The binder covers a helical face of a YlbF family regulator from Tumebacillus, where leucines and other hydrophobic side chains lie among glutamines and acidic residues. The starting design is a 70-residue minibinder. Every structure here is predicted and every outcome is inferred from those structures, with nothing measured.

Target sequence: MSNALATHPVLAERAEQIGAMVTRSLEMSIFKQAERDLHQDGEAQSLIAELQQKQASGEEVDAVLDRLEGLDVVRHFTSAQQGLSEVIEHVTKILTATLSGRLDIVLEQEGGCCSSCPSTGCDGVSSAAGCTGSASTCSA

Starting binder sequence: SKAEELLRKLKRLVRQGKIVTARTIREAIEEVGGVSSEDIREVARRLLEESGYLSAFIAYQLLRILRRAQ

Predicted starting complex, target first:
Amino acid sequence: MSNALATHPVLAERAEQIGAMVTRSLEMSIFKQAERDLHQDGEAQSLIAELQQKQASGEEVDAVLDRLEGLDVVRHFTSAQQGLSEVIEHVTKILTATLSGRLDIVLEQEGGCCSSCPSTGCDGVSSAAGCTGSASTCSA
Amino acid sequence: SKAEELLRKLKRLVRQGKIVTARTIREAIEEVGGVSSEDIREVARRLLEESGYLSAFIAYQLLRILRRAQ
């Protein structure tokens, strides 16, 4: 049985570390608090029950939707979902870019080598900035 | 039906731990394809019948998307 996780124990450990970092992030904390606040808000829960009743009876729900959207707890939960989703999306983009663009190690070595010259006169960004990742890369 | 396909897809996303935002829901609607206003109302109604704030919130977002499309 070949299990990629079993053959890549360090990769599995790093992946767990990333998950832990997301779990401890400000965005996760905001999301969990917003979730609790939504559960505990009597007006939000009452409006959700009204939404259920009106949807079941076929009545118009626009006013209930507007009132829900106006509640701070609903808006905060919506925003918190968005913020946490963006963090996860960013991590995913870094992984994807690393797979395709590790291949762009050249970009990480901007202060280093190959494209170091053309347009900026190899001004390696004060070397630092990004400096390429480190001047040390250049010295290698 | 399209309503059942959409409901199943949204529930799978939740079960997988995905954060279901309005964008996620729009993408699911496009993936199923041919989802009518009536289908969206049916899915929202079924989600509201479940116990759980998360299903109710997804139903709320579905209905907001439907209203804005009209």
């Amino acid at each position: 049985m070949s299990n990629a996780l079993a053959t890549h124990p360090v990769l599995a450990e790093r992946a767990e570390q990333i998950g832990a970092m997301v779990t401890r992030s400000l965005e996760m904390s905001i999301f969990k608090q917003a979730e609790r606040d939504l559960h505990q808000d009597g007006e939000a829960q009452s409006l959700i029950a009204e939404l259920q009743q009106k949807q079941a009876s076929g009545e118009e729900v626009d006013a209930v939707l507007d009132r829900l959207e106006g509640l701070d707890v609903v808006r905060h939960f919506t925003s918190a979902q968005q913020g946490l989703s963006e963090v996860i999306e960013h991590v995913t983009k870094i992984l994807t870019a690393t797979l395709s663009g590790r291949l762009d190690i050249v970009l990480e070595q901007e202060g280093g080598c190959c494209s170091s010259c053309p347009s900026t006169g190899c001004d390696g960004v004060s070397s630092a900035a990004g400096c390429t990742g480190s001047a040390s890369t250049c010295s290698a | 039906s399209k309503a059942e396909e959409l409901l199943r897809k949204l529930k799978r996303l939740v079960r997988q731990g995905k954060i279901v935002t309005a964008r996620t829901i729009r993408e699911a609607i496009e993936e199923v394809g041919g989802v009518s206003s009536e289908d969206i109302r049916e899915v929202a109604r079924r989600l509201l019948e479940e116990s759980g704030y998360l299903s109710a919130f997804i139903a709320y977002q579905l209905l907001r998307i439907l209203r804005r499309a009209q």

The binder meets this face mainly through its third and fourth helices and the loop from I19 to T21. Each variant is built on the best design so far and compared with it. Edits always refer to the binder, and target residues are identified as such.

L48E + Y60L replaces a leucine lying against target L51, Q52 and Q55 and a tyrosine resting on target L65, L68 and V74. Predicted binding decreases sharply. The variant has no reliable placement on the target, so its contacts cannot be read. A charge beside target L51 and a smaller side chain at 60 could both undermine hydrophobic packing.

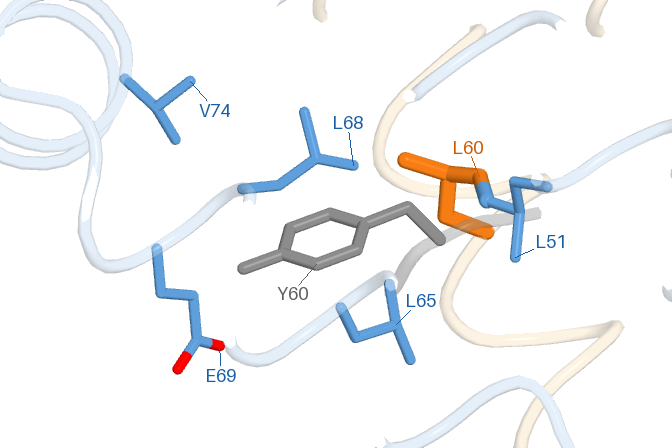
Y60L near target L65, L68 and V74, with the old side chain in gray, the new one in orange and target residues in blue. Throughout, dashed lines are the polar contacts of just the one model drawn; the text goes by what most predictions agree on, which may be fewer bonds.

V20T + R67T + R68K alters a loop valine whose backbone hydrogen-bonds to target Q81, and arginines that form salt bridges with target D62 and D66 (R67) and E69 (R68). This yields a much looser predicted binder. T20 and K68 keep their interactions, but T67 only grazes target D62 and L65. Losing a long positive side chain at this acidic patch is a likely cause.

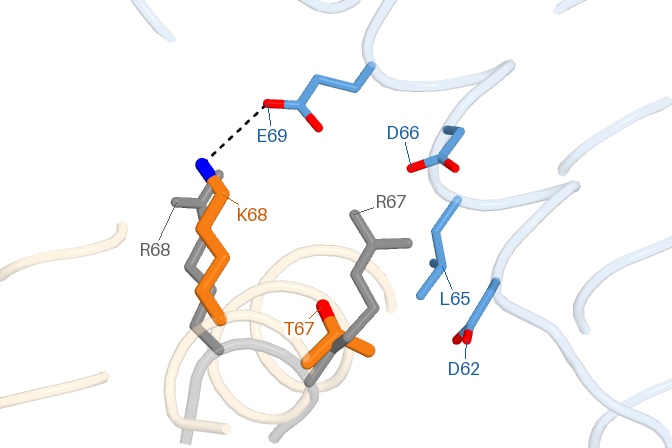
R67T and R68K beside target D62, D66 and E69.

T24V + F57M changes a second-helix threonine with no lasting target contact and a phenylalanine set against target V74 and F77. The variant shows a gain in predicted affinity and becomes the best design so far, so both edits carry forward. V24 stays off the target, while M57 contacts target L38 and F77. Binder A56 now meets target I48, and R67 loses a hydrogen bond to the backbone of target D62. Flexible methionine may fit this hydrophobic spot better than a rigid ring, though valine could also contribute from within the binder.

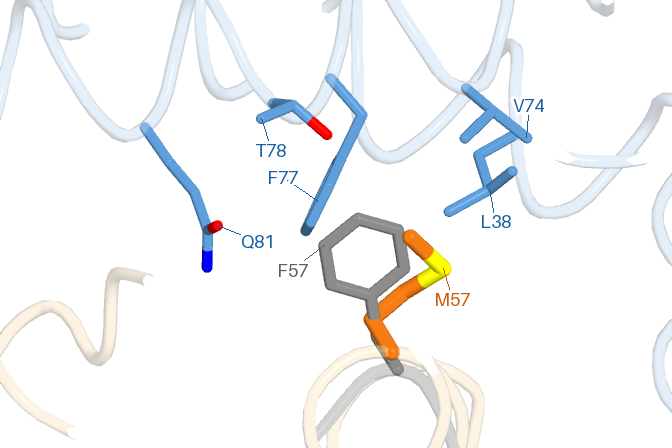
F57M among target L38, V74 and F77.

R23Y + L48M replaces an arginine paired with target E89 and the leucine against target L51, Q52 and Q55. The modelled hold on the target is far looser. Y23 makes no lasting contact, and although M48 keeps target L51 and Q52, binder positions 41, 48 and 63 all lose touch with target Q55. Either the missing salt bridge or this loosening could be responsible.

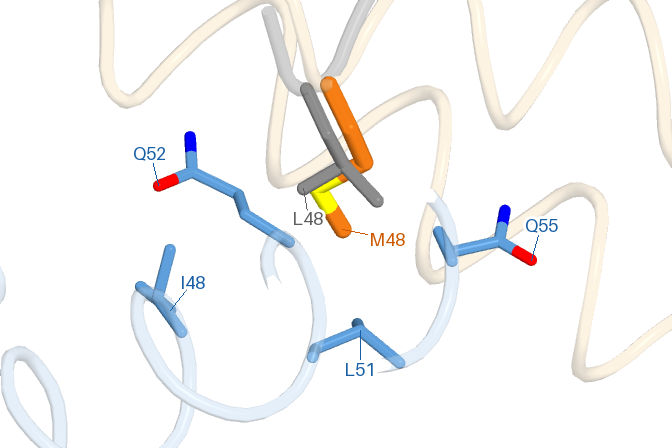
L48M near target L51, Q52 and Q55.

E49D + L54Y edits two residues at the fringe of the interface, which brush target Q52 and F77 respectively. The predicted effect is neutral, and neither edit is kept. D49 still skims target Q52 and Y54 only just reaches target Q81, so both probably lie too far out to matter much.

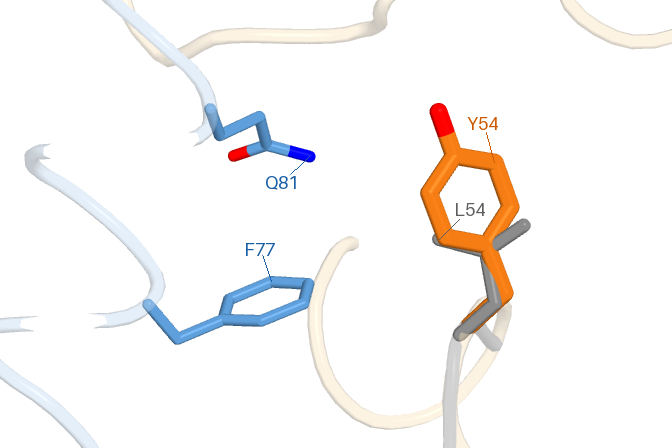
L54Y with target F77 and Q81.

A44R + L48P + L63K changes an alanine that grazes target Q55 and the two leucines that share target L51 and Q55. Modelled binding drops steeply, and no trustworthy complex emerges. Proline tends to break helices, and lysine brings charge to a hydrophobic contact, so there is more than one plausible cause.

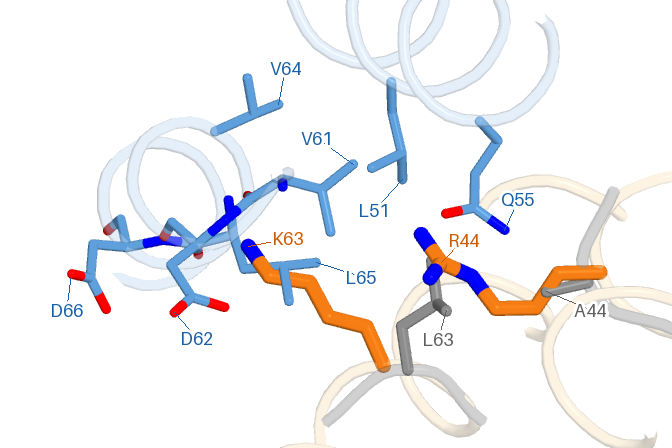
L63K and A44R near target L51, Q55 and L65, with the variant laid onto the earlier design's pose.

V20Q + L63M + R67E alters the loop valine bonded to target Q81, the leucine against target L51, Q55 and L65, and the arginine paired with target D62 and D66. Predicted binding shows a large decrease. M63 keeps the same partners and Q20 loses the backbone hydrogen bond, while E67 puts a negative charge beside both target aspartates. Repulsion is the likeliest explanation, and it agrees with the R67T variant in suggesting that this site prefers a positive charge.

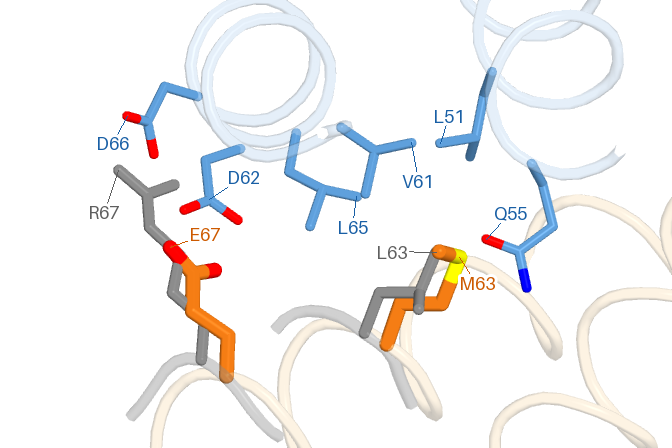
L63M and R67E near target L51, D62, L65 and D66.

V20K + S51G changes the same valine at target Q81 and a loop serine with no persistent target contact. The result is a far looser binder in the prediction. K20 keeps the backbone bond, binder I19 slips off target S85, and R67 actually gains contacts. These small shifts do not explain so large a loss.

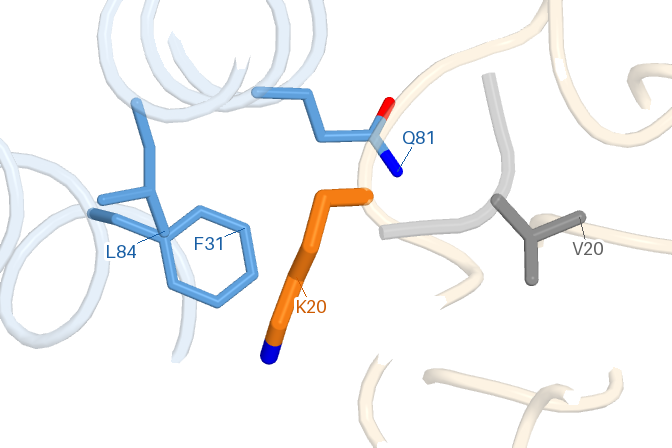
V20K near target F31, Q81 and L84.

V20L + L48F enlarges the valine at target Q81 and the leucine against target L51, Q52 and Q55. Predicted affinity is about unchanged, and the edits are set aside. L20 only brushes target Q81, and F48 keeps target L51 and Q52 but not Q55. Binder Y60 gains target L51, while binder Y53 and A56 lose contacts. The hydrophobic site seems able to accommodate a ring at 48 without rewarding it.

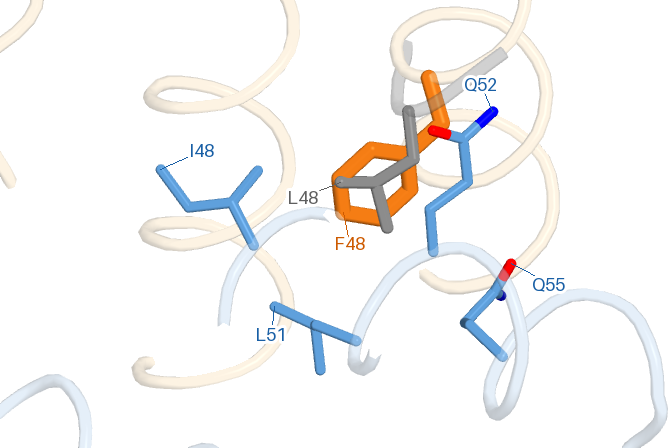
L48F beside target L51, Q52 and Q55.

R23K + L54F + Y60R replaces the arginine paired with target E89, the leucine skimming target F77, and the tyrosine on target L65, L68 and V74. The computed hold is much looser, with no dependable binding position. Arginine in that hydrophobic patch is the main suspect, since the other two edits broadly preserve the original chemistry.

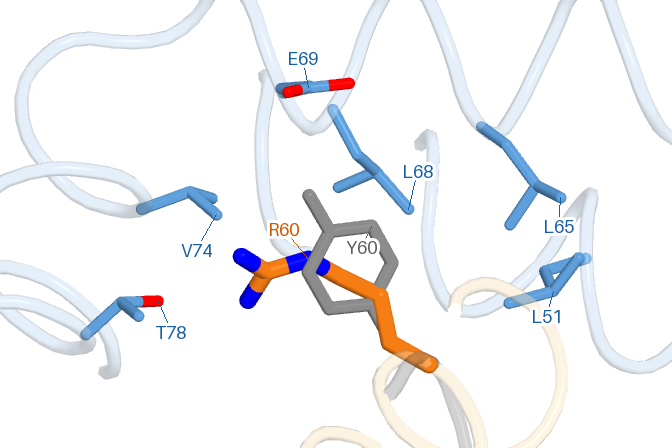
Y60R near target L65, L68 and V74, with the variant laid onto the earlier design's pose.

L48M + Y60K + L63E changes three residues that together cover target L51, L65, L68 and V74. This is a major predicted setback, and again the binder's placement is uncertain. Burying lysine and glutamate against these side chains would strip their charges of water, which probably costs more than the site can repay.

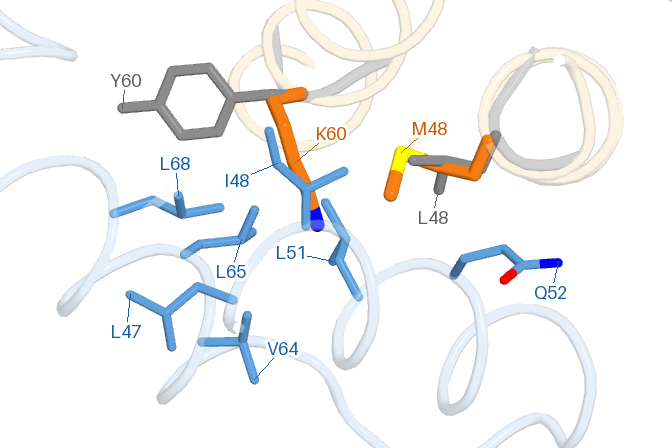
Y60K and L48M near target L51, L65 and L68, with the variant laid onto the earlier design's pose.

R41F + A56H + L63I alters an arginine with a backbone hydrogen bond to target Q55, the alanine against target I48, and the leucine on target L51, Q55 and L65. Binding falls heavily in the model, which offers no credible arrangement of the pair. Isoleucine branches close to the backbone and may fit poorly at 63, but there are no reliable contacts to distinguish the three edits.

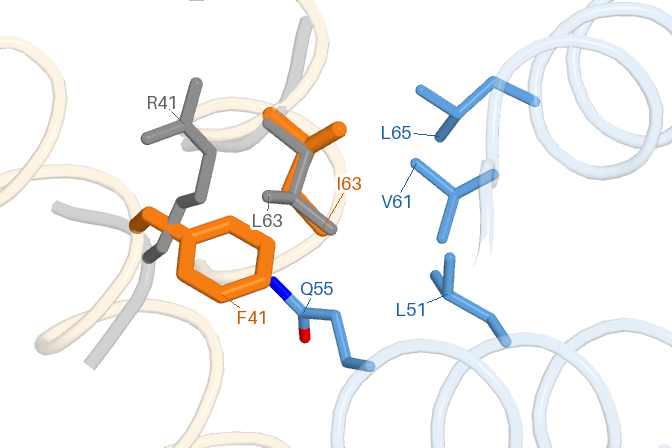
L63I and R41F near target L51, Q55 and L65.

R45Y + A56M replaces an arginine lying across target Q55 and A56, and the binder's own A56, which touches target I48. Predicted binding decreases greatly. Both new residues keep those partners, while binder L63 loses target Q55 and R68 gains a salt bridge to target E69. The contacts leave the size of this drop unexplained.

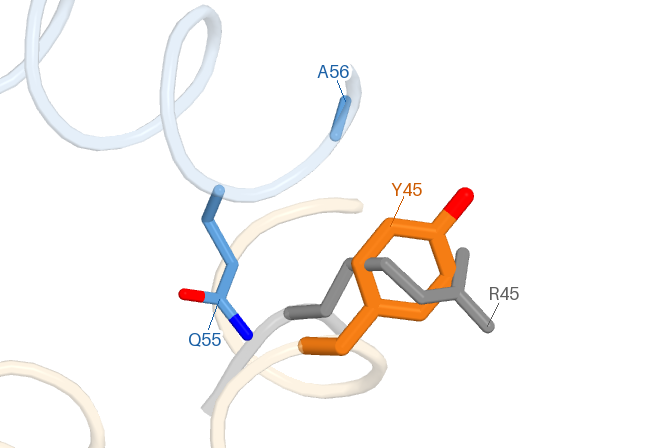
R45Y against target Q55 and A56.

Y53S + Y60L + Q61H changes a tyrosine touching target E35 and F77, the tyrosine on target L65, L68 and V74, and a glutamine hydrogen-bonded to target Q81. This gives a looser predicted binder, though the loss is more moderate. S53 turns to target L38 and Q45, H61 keeps its bond, and L60 holds the two target leucines but leaves target V74 to binder M57. Leucine can evidently sit at 60, but giving up two large rings probably thins the packing.

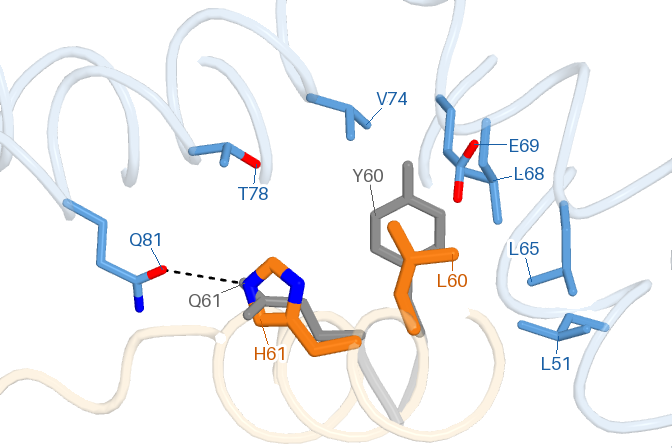
Y60L and Q61H near target L65, L68, V74 and Q81.

V20L + L54E edits the loop valine bonded to target Q81 and the leucine that grazes target F77. Predicted affinity shows no real change, and neither edit is retained. L20 again loses the backbone bond, and E54 has no stable target contact. This suggests that the bond is dispensable and that position 54 tolerates quite different side chains.

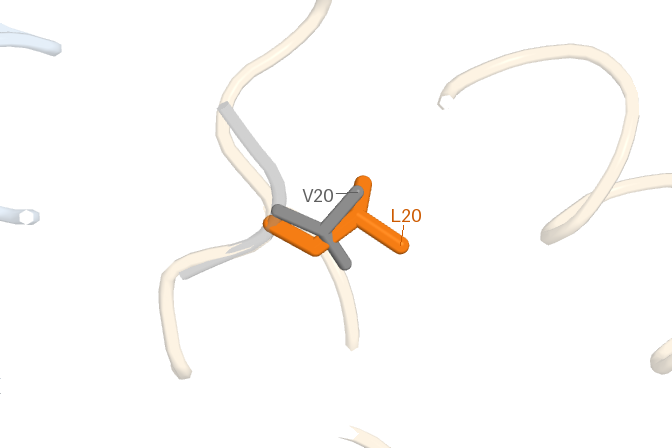
V20L, with no target residue close enough to be drawn.

T21D + L54Q + A56K replaces a loop threonine against target Q81, the peripheral leucine near target F77, and the alanine on target I48. The modelled hold is tighter, and all three edits enter the best design so far. D21 touches target Q81, Q82 and S85 and hydrogen-bonds to that serine. K56 keeps target I48 and adds a hydrogen bond to target Q52, Q54 stays clear, and R67 regains its bond to the backbone of target D62. Aspartate suits the polar neighbours, while lysine offers both a hydrocarbon stem and a hydrogen-bonding tip that the methionine tried there lacks. Both plausibly help, but neither is tested alone.

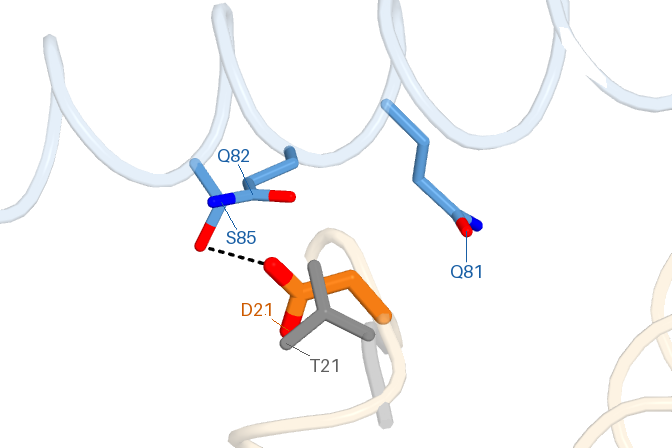
T21D beside target Q81, Q82 and S85.

K18R + R41E + L48F changes a loop lysine with no lasting target contact, the arginine whose backbone bonds to target Q55, and the leucine against target L51, Q52 and Q55. Predicted binding holds roughly steady, so these edits are not adopted. R18 remains off the target, and E41 keeps the bond, as a backbone interaction can despite a reversed charge. F48 again contacts target L51 and Q52, with binder Y60 gaining target L51 and R45 losing target Q55, apparently an even trade.

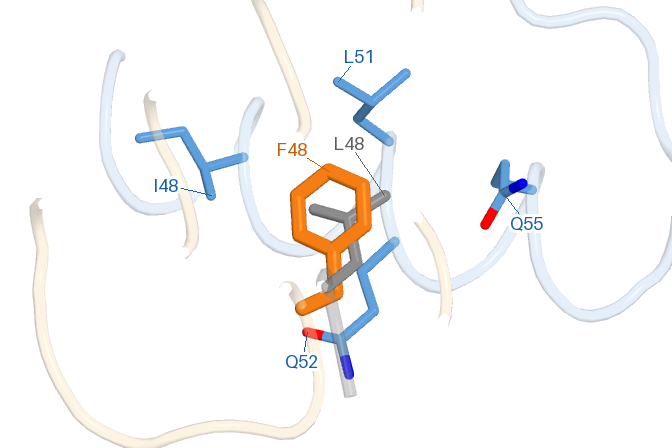
L48F among target I48, L51, Q52 and Q55.

The best design overall carries T21D + T24V + L54Q + A56K + F57M. It is predicted to bind more tightly than the start, and its interface is modelled with confidence.

Final binder sequence: SKAEELLRKLKRLVRQGKIVDARVIREAIEEVGGVSSEDIREVARRLLEESGYQSKMIAYQLLRILRRAQ

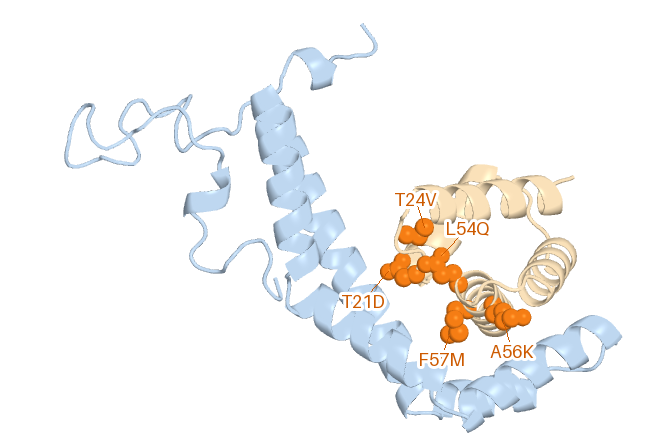
The whole final complex, with the target in pale blue, the binder in pale orange and side chains that differ from the start as orange spheres.

For this target, the predictions favor a hydrophobic centre bordered by matched polar groups. The centre uses leucine or phenylalanine at binder position 48 and leucine at 63 around target L51, tyrosine at 60 over target L65, L68 and V74, and methionine at 57 against target L38 and F77. At the border, they favor arginines at 64 and 67 facing target D62, D66 and E69, arginine at 23 facing target E89, aspartate at 21 by target S85, and lysine at 56 reaching target Q52. Keeping R45 and Y53 and a hydrophobic residue at 20 is the safer choice, while 54 appears permissive. Because every variant combines edits, these preferences remain inferences. The predictions argue against charges at 48, 60 or 63, proline in the third helix, and a short or acidic side chain at 67.